Antibody Fv variants against Paenibacillus sigma-70 region 2

The target is sigma-70 region 2 from Paenibacillus: MNGTTALHDTVSLLRGVEHYCFQVAYYLLGNDLDAAEAGKHALLALARDRRFLNGGEDERKRLAKSAAIACAMKRAGAETATQKSG

The starting Fv, with heavy (HC) and light (LC) chains each numbered sequentially: VH: EVQLVQSGAEVKKPGESLKISCKGSGYTSPVNYIGWVRQMPGKGLEWMGIIWFYNSNTRYSPSFQGQVTISADKSITTAYLQWSSLKASDTAMYYCARNDILRDLYYWGQGTLVTVSS VL: DIVMTQTPLSSPVTLGQPASISCRSSQSFLMEGGGLFFSWLQQRPGQPPRLLIYDVSNRASGVPDRFSGSGAGTDFTLKISRVEAEDVGVYYCMQNIWFPITFGGGTKVEIK

This is the structural model for those sequences.
Amino acid sequence: MNGTTALHDTVSLLRGVEHYCFQVAYYLLGNDLDAAEAGKHALLALARDRRFLNGGEDERKRLAKSAAIACAMKRAGAETATQKSG
Amino acid sequence: EVQLVQSGAEVKKPGESLKISCKGSGYTSPVNYIGWVRQMPGKGLEWMGIIWFYNSNTRYSPSFQGQVTISADKSITTAYLQWSSLKASDTAMYYCARNDILRDLYYWGQGTLVTVSS
Amino acid sequence: DIVMTQTPLSSPVTLGQPASISCRSSQSFLMEGGGLFFSWLQQRPGQPPRLLIYDVSNRASGVPDRFSGSGAGTDFTLKISRVEAEDVGVYYCMQNIWFPITFGGGTKVEIK
């Protein structure tokens, strides 16, 4: 019961930012398939982020934006030269 | 410091071709894009189209689809705007602009004045 | 395309007095975080445009705190608390909520 309720709440929260994550990724990548992939990875990261799960709507939007940007940069960076600090 | 440096002013006749450039320098990232904006004499700003350097994909405003070609040379971080056959109505100032990841159209070039006179 | 309607078209202002510029979009969306895609540009005479405000209310680097942006839904406002001589120019709202990017028609701020 509690596990099922927590899962449904998490899914509901993720659905609330799914389109937003796609829009941010598309803005950065300019390609539907790349943006969809980056958006999915952003949602996976948010599903494990306690700040996202426990935060208010404004905090969730800020975290979703940051996750989508990070995933878009990672997607695009995988096709270019790597930075030396890794 | 990021800079966008555009090619110099052009004086052309109707029917001639033209390719103007916008060269970026300074910090860049794999998610950069370059957009082109037209400003006709005494008028406002009009979005023409965009190219993402990452994949060279282009999207045009409907008003400019088929009217110009946007392209890029990623190796020298340069975007181009091209006409195959200029018209007098193409007389305008043309700006390039670039994002800074979170800030849309944060960096602007100095503009390229194109004058097309019969 | 999203139509951005600015008012007034011209705003003559006495030095040191406030100015207020309105922008209305033709569509209302989920604008929480969507403000990422709403900006104000300033174009001084003879210069290229420059980003003034991004994400509805965030000042770009080097923009004085006399400039402030606000808004939600379809209605957005740029305010200049005390107009100075260097604020003369044309101000444009801009959206990238829906492609393509579209601009408002511009508001000319001038000293009377």

All structures and binding effects here are computed predictions, not experimental measurements.

1. HC Leu102 rests against target Ile69, and HC Asp104 hydrogen-bonds to target Tyr27. How do HC L102E and D104G affect recognition? Predicted recognition improves, and this mutant becomes the baseline. HC Glu102 makes a backbone hydrogen bond to target Lys65. HC Gly104 has no lasting contact, but LC Phe99 and Ile101 now meet target Tyr27. Removing the aspartate may let that ring settle against the LC, although this pair cannot separate the two edits.

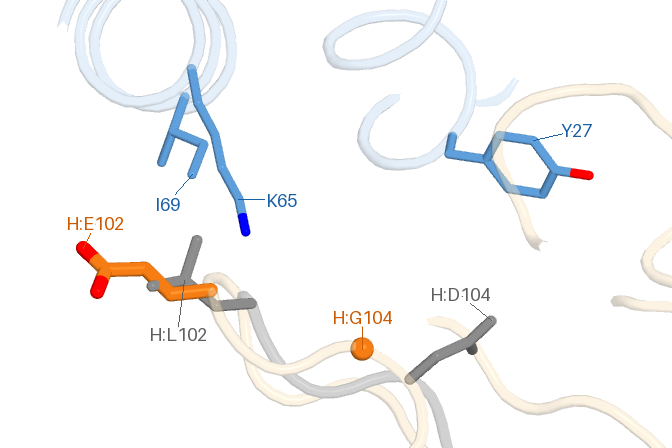
HC L102E and D104G beside target Tyr27, Lys65 and Ile69, with old side chains gray, new ones orange and target residues blue. In every panel, a dashed line is a polar contact in that particular model; the description keeps to bonds found in a majority of the models.

2. LC Gly34 has no stable contact, while LC Asp55 forms a salt bridge with target Lys65. Does the LC G34A and D55T mutant bind more tightly or more loosely than the baseline? More loosely, the prediction says. LC Ala34 reaches target Tyr20, but LC Thr55 only grazes target Lys65. Losing the charge pair probably costs more than an added methyl group returns.

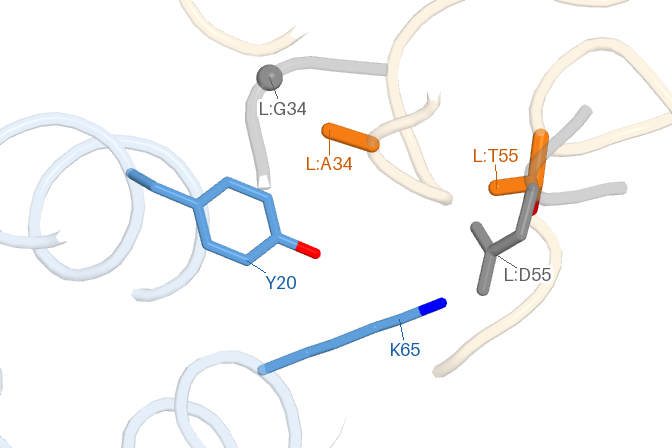
LC D55T and G34A with target Tyr20 and Lys65.

3. LC Leu36 lies against target Tyr20 and Lys61. Should LC L36K be a priority? No, predicted binding falls. The new lysine keeps the contact with target Tyr20 but loses Lys61, plausibly because a positive charge is unwelcome beside the target's own lysines.

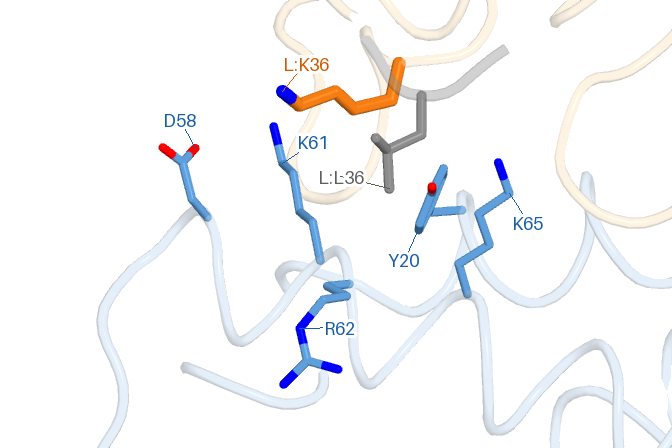
LC L36K with target Tyr20, Asp58, Lys61, Arg62 and Lys65.

4. LC Met31 brushes target Gly16, LC Gly33 brushes target Tyr20 and Lys61, and LC Phe99 leans on target Tyr27. What do LC M31Q, G33W and F99V do to recognition? It looks essentially the same in the model, so the baseline stays. LC Trp33 covers target Val17, Tyr20 and Lys61, while LC Gln31 has no steady partner and LC Val99 scarcely reaches target Tyr27. Gains and losses may cancel.

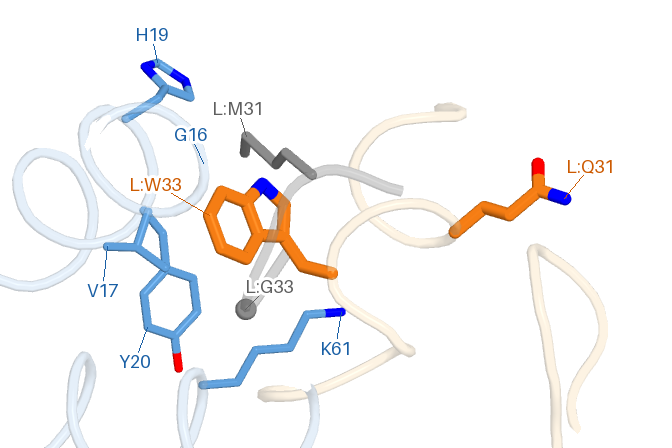
LC G33W and M31Q with target Gly16, Val17, Tyr20 and Lys61.

5. LC Ile97 sits against target Gln23. Does LC I97W tighten or loosen binding? Neither; it is predicted to bind about as well and is not kept. The tryptophan spreads across target His19, Tyr20 and Gln23, with a backbone hydrogen bond to the last. However, LC Trp98 loses target His19 and LC Ile101 loses target Tyr27, suggesting that the larger ring mostly redistributes contact.

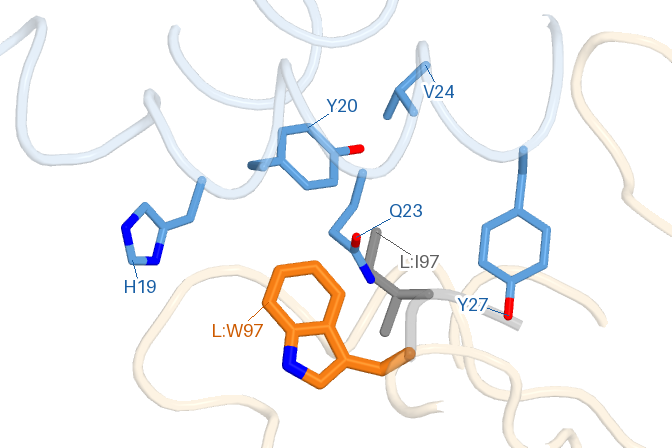
LC I97W with target His19, Tyr20 and Gln23.

6. HC Tyr54 touches target Leu29, Ala76 and Glu79 and hydrogen-bonds to Asp34. LC Gly33 skims target Tyr20 and Lys61, and LC Pro100 has no stable contact. Is HC Y54L with LC G33P and P100L worth prioritizing? Yes, predicted binding rises, and all three edits enter the baseline. HC Leu54 retains only target Ala76, LC Pro33 skims target Lys61, and LC Leu100 remains unengaged. These contacts do not explain the gain, though elsewhere LC Phe37 picks up target Tyr27 and LC Trp98 picks up target Gln23.

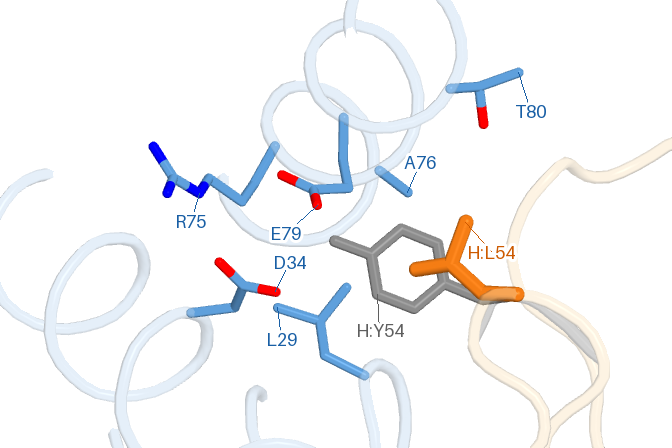
HC Y54L with target Leu29, Asp34, Ala76 and Glu79.

7. HC Trp52 lies over target Tyr26, Leu29 and Gly30 and hydrogen-bonds to the target backbone at Tyr27, while LC Gly35 has no steady partner. How does recognition respond to HC W52S with LC G35L? It suffers greatly in the prediction, and the baseline stands. The complex cannot be modelled reliably, so the new contacts are unknown. Serine probably cannot replace the broad indole ring, but losing the flexible glycine may also hurt.

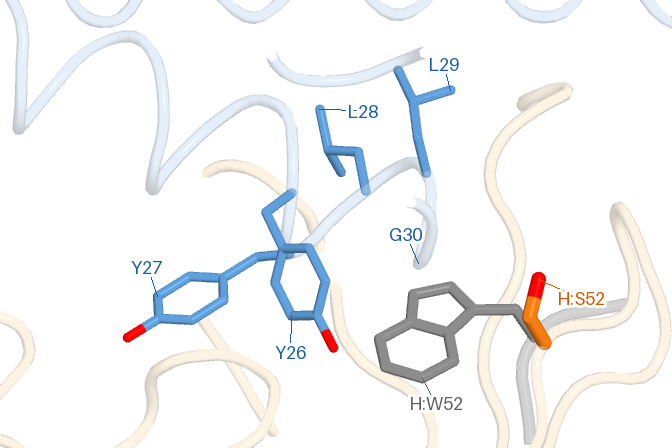
HC W52S, laid onto the earlier design's pose, with target Tyr26, Tyr27, Leu29 and Gly30.

8. HC Leu54 touches target Ala76, HC Asn57 hydrogen-bonds to the backbone of target Gly30, and LC Phe37 meets target Tyr20, Gln23 and Tyr27. Is binding tighter or looser with HC L54M, HC N57S and LC F37V? It is predicted to be looser, so none is kept. HC Met54 adds target Leu29, Asp34 and Glu79, and HC Ser57 preserves the hydrogen bond, but LC Val37 loses touch with the target. The missing aromatic ring is a likely cause.

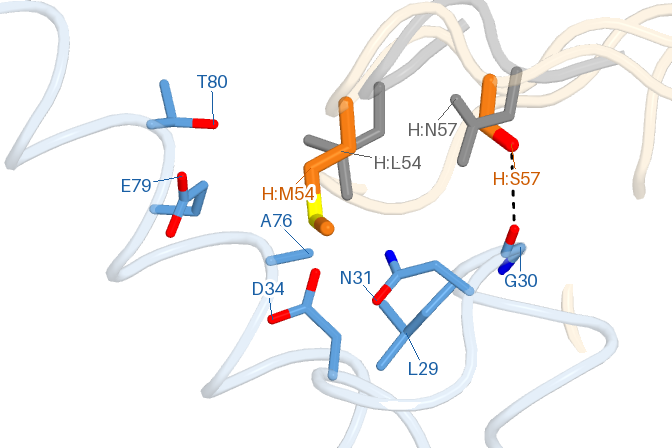
HC L54M and N57S with target Leu29, Gly30, Asp34, Ala76 and Glu79.

9. HC Arg59 hydrogen-bonds to target Tyr26, LC Gly34 grazes target Tyr20, and LC Phe99 rests on target Tyr27. Should HC R59F with LC G34S and F99M be prioritized? No, computed binding falls. LC Met99 spans target Phe22, Gln23, Tyr26 and Tyr27, but HC Phe59 only brushes target Tyr26 and LC Ser34 has no lasting contact. LC Asn96 and Trp98 also lose backbone hydrogen bonds to target Tyr27. The extra packing apparently cannot repay the lost polar contacts.

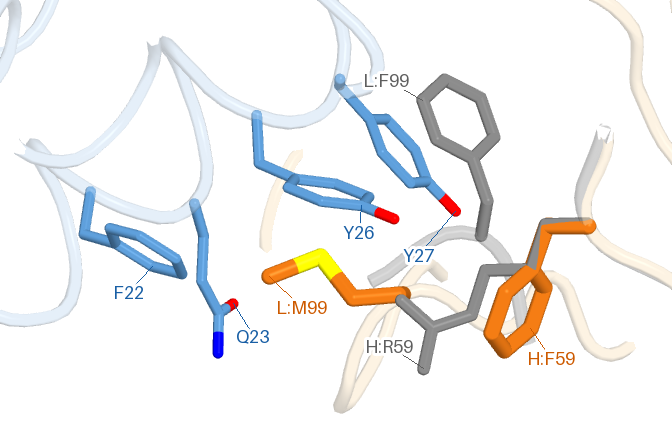
LC F99M and HC R59F with target Phe22, Gln23, Tyr26 and Tyr27, the old binder laid onto the new pose.

10. HC Gly104 makes no consistent contact. What does restoring aspartate, HC G104D, do to recognition? Predicted recognition suffers, so glycine stays. The aspartate hardly reaches target Tyr27, HC Ile101 loses target Ile69, and HC Glu102 loses its backbone hydrogen bond to target Lys65. This lone edit suggests that glycine helps indirectly, giving the loop room or flexibility to place its neighbours.

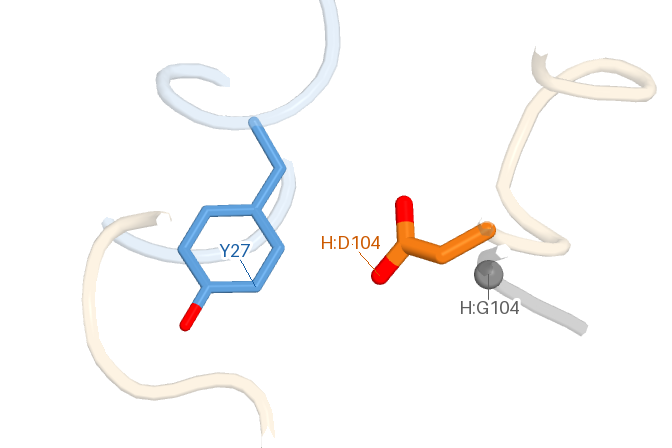
HC G104D with target Tyr27.

11. HC Arg59 hydrogen-bonds to target Tyr26, while HC Glu102 touches target Ile69 and makes a backbone hydrogen bond to target Lys65. Does the HC R59N and E102L mutant hold more tightly or more loosely than the baseline? More loosely, by prediction. HC Leu102 nestles among target Val24, Tyr27, Leu28, Lys65 and Ile69, while HC Asn59 merely skims target Tyr26. Both hydrogen bonds disappear, and either loss could outweigh the wider hydrophobic contact.

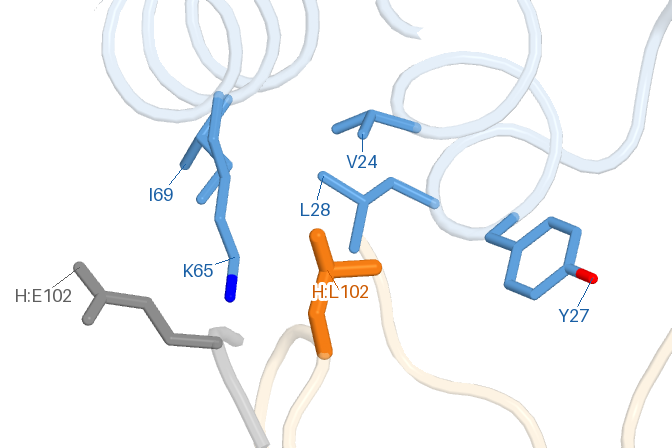
HC E102L with target Val24, Tyr27, Leu28, Lys65 and Ile69.

12. In this baseline LC Leu36 has no stable contact, and LC Asn96 makes a backbone hydrogen bond to target Tyr27. Do LC L36Y and N96H deserve priority? No, predicted binding falls sharply. LC Tyr36 finds no partner, and LC His96 still hydrogen-bonds to target Tyr27. Yet LC Phe37 loses that tyrosine and LC Trp98 loses target Tyr26, so the bulkier replacements may disturb nearby aromatic packing.

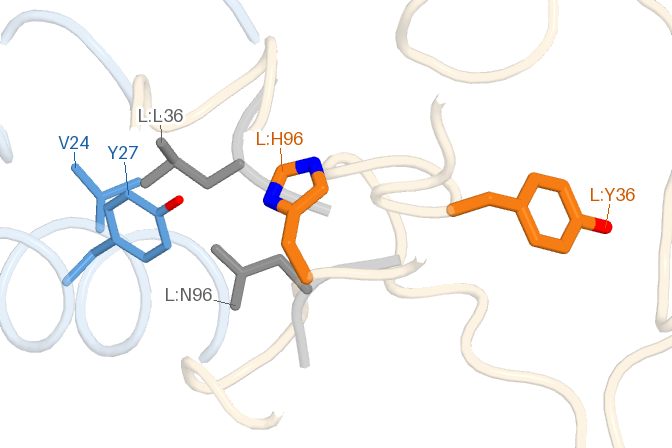
LC N96H and L36Y with target Val24 and Tyr27.

13. HC Pro30 lies against target Met73 and Ala76, HC Leu54 against target Ala76, and HC Ile101 against target Ile69. How is recognition affected by HC P30A, L54I and I101D? It is predicted to suffer severely, and the edits are dropped. The binder sits differently: HC Ala30 disengages, HC Ile54 meets target Gly77, and HC Asp101 only grazes target Ile69. A charge facing this hydrophobic helix surface is a plausible cause, as is losing the rigid proline.

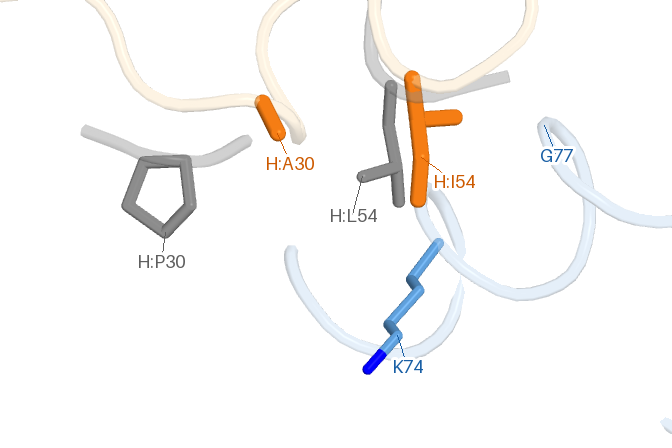
HC L54I and P30A with target Lys74 and Gly77, the old binder laid onto the new pose.

14. HC Tyr33 brushes target Tyr27, while LC Trp98 covers target His19, Phe22, Gln23 and Tyr26 and makes a backbone hydrogen bond to Tyr27. Does HC Y33L with LC W98E tighten or loosen binding? Neither; modelled binding is about equal, and the baseline stays. LC Glu98 only skims target His19 and Gln23, but HC Leu33 settles against target Tyr27, and LC Leu36 gains target Tyr20 and Val24. These gains may offset the lost ring.

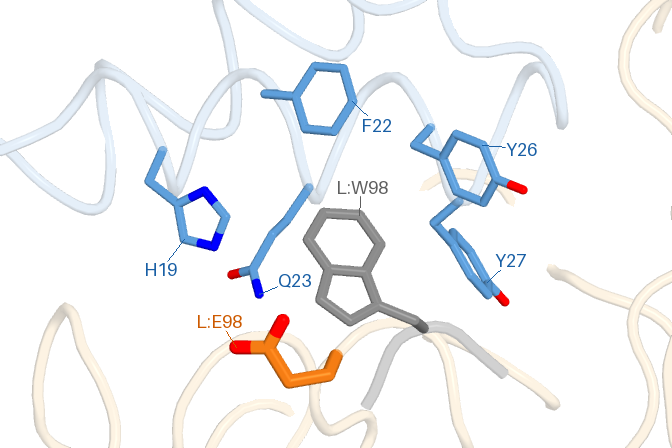
LC W98E with target His19, Phe22, Gln23, Tyr26 and Tyr27.

15. LC Ile97 touches target Tyr27 lightly, and LC Phe99 more firmly. Is there reason to prioritize LC I97F with F99M? Not particularly; predicted binding is unchanged, and neither is kept. LC Phe97 grazes target Gln23 and Tyr27, while LC Met99 lies along target Tyr26 and Tyr27. Methionine seems an adequate hydrophobic substitute here.

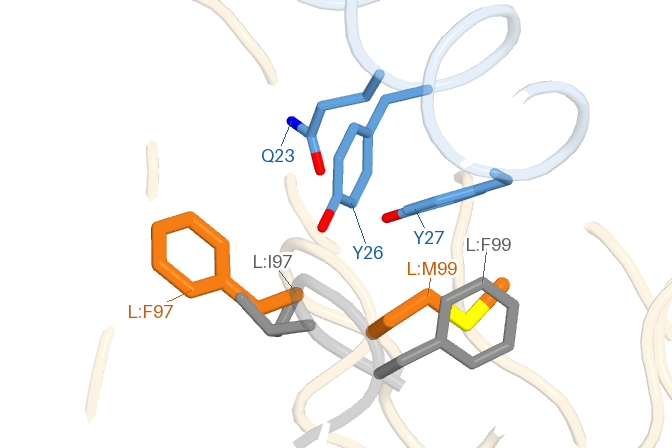
LC F99M and I97F with target Gln23, Tyr26 and Tyr27.

16. HC Leu54 contacts only target Ala76. What is the effect of HC L54R on recognition? Predicted recognition improves, and the arginine joins the baseline. It forms salt bridges with target Asp34 and Glu79, and lies against target Leu29 while hydrogen-bonding to its backbone. The likely advantage is a long, positive side chain that reaches both acidic residues.

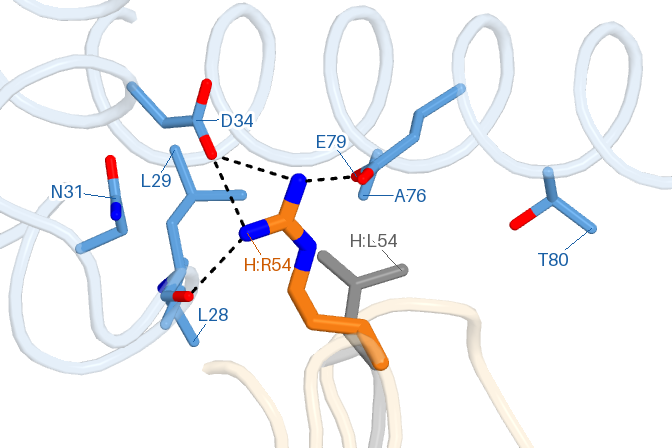
HC L54R with target Leu29, Asp34, Ala76 and Glu79.

17. HC Val31 fits against target Leu28 and Met73. Does HC V31M bind more tightly or more loosely than the baseline? More loosely, according to the model. Methionine adds target Leu29 and Ala72, but HC Pro30 loses target Met73 and Gly77, and HC Ile101 also loses target Met73. The longer side chain probably crowds its neighbours off the helix.

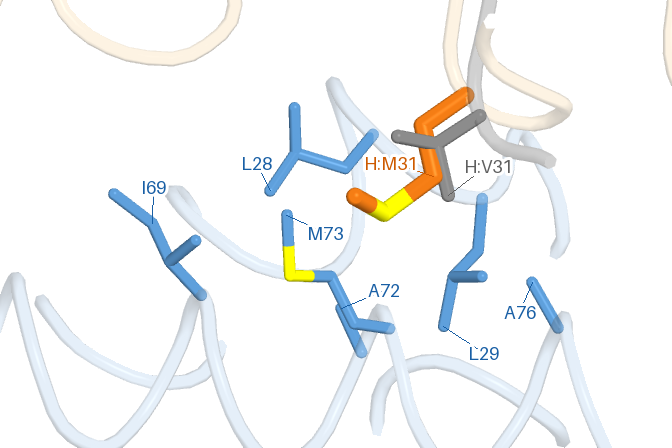
HC V31M with target Leu28, Leu29, Ala72 and Met73.

18. HC Asn55 hydrogen-bonds to the backbone of target Leu29, HC Ile101 touches target Ile69 and Met73, and LC Trp98 engages target His19, Phe22, Gln23, Tyr26 and Tyr27. Should HC N55M and I101L with LC W98P take priority? No, expected binding falls. HC Leu101 keeps both partners, but HC Met55 only brushes target Asn31 and Asp34, and LC Pro98 retains just target Tyr26. Lost hydrogen bonds and reduced packing may share the blame.

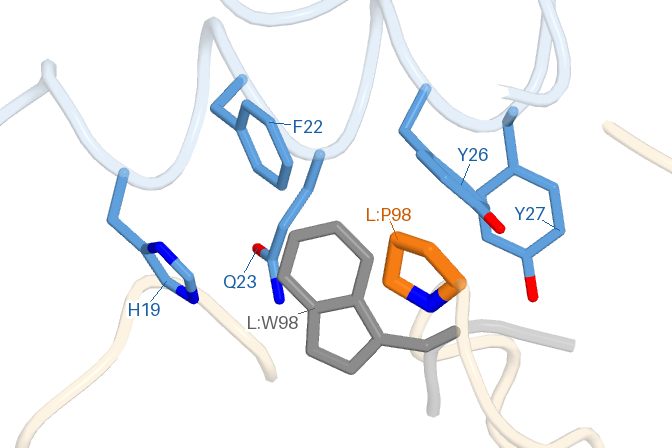
LC W98P with target His19, Phe22, Gln23, Tyr26 and Tyr27.

The best design overall is mutant 16, which is predicted to bind far better than the start. It differs from the start by HC Y54R, L102E and D104G and LC G33P and P100L: VH: EVQLVQSGAEVKKPGESLKISCKGSGYTSPVNYIGWVRQMPGKGLEWMGIIWFRNSNTRYSPSFQGQVTISADKSITTAYLQWSSLKASDTAMYYCARNDIERGLYYWGQGTLVTVSS VL: DIVMTQTPLSSPVTLGQPASISCRSSQSFLMEPGGLFFSWLQQRPGQPPRLLIYDVSNRASGVPDRFSGSGAGTDFTLKISRVEAEDVGVYYCMQNIWFLITFGGGTKVEIK

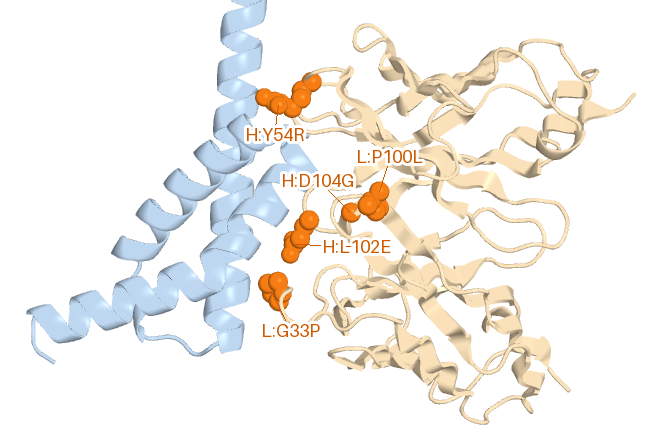
The final complex, with the target pale blue, the binder pale orange and side chains that differ from the start as orange spheres.

The predictions favor aromatic side chains around the target helix running from His19 to Leu29, supplied by HC Trp52 and LC Phe37, Trp98 and Phe99. The last two can be replaced without net loss in some combinations. Target Leu28, Ile69, Met73 and Ala76 suit compact nonpolar partners, as at HC Pro30, Val31 and Ile101. Small polar residues at HC 55 and 57 pair with the target backbone at Leu29 and Gly30, and LC Asn96 fits against target Tyr27.

They also favor complementary charges, with HC Arg54 facing target Asp34 and Glu79 and LC Asp55 facing target Lys65. Glycine at HC 104 appears to help HC Ile101 and Glu102 hold their contacts.

Single edits argue against lysine at LC 36, methionine at HC 31 and aspartate at HC 104. Combined edits warn, less specifically, against shrinking HC Trp52 or LC Phe37, replacing HC Arg59 or LC Asp55, charging HC 101, or enlarging LC 36 and 96 together. A side chain that touches more of the target tends to bring no predicted benefit when its neighbours lose their own contacts.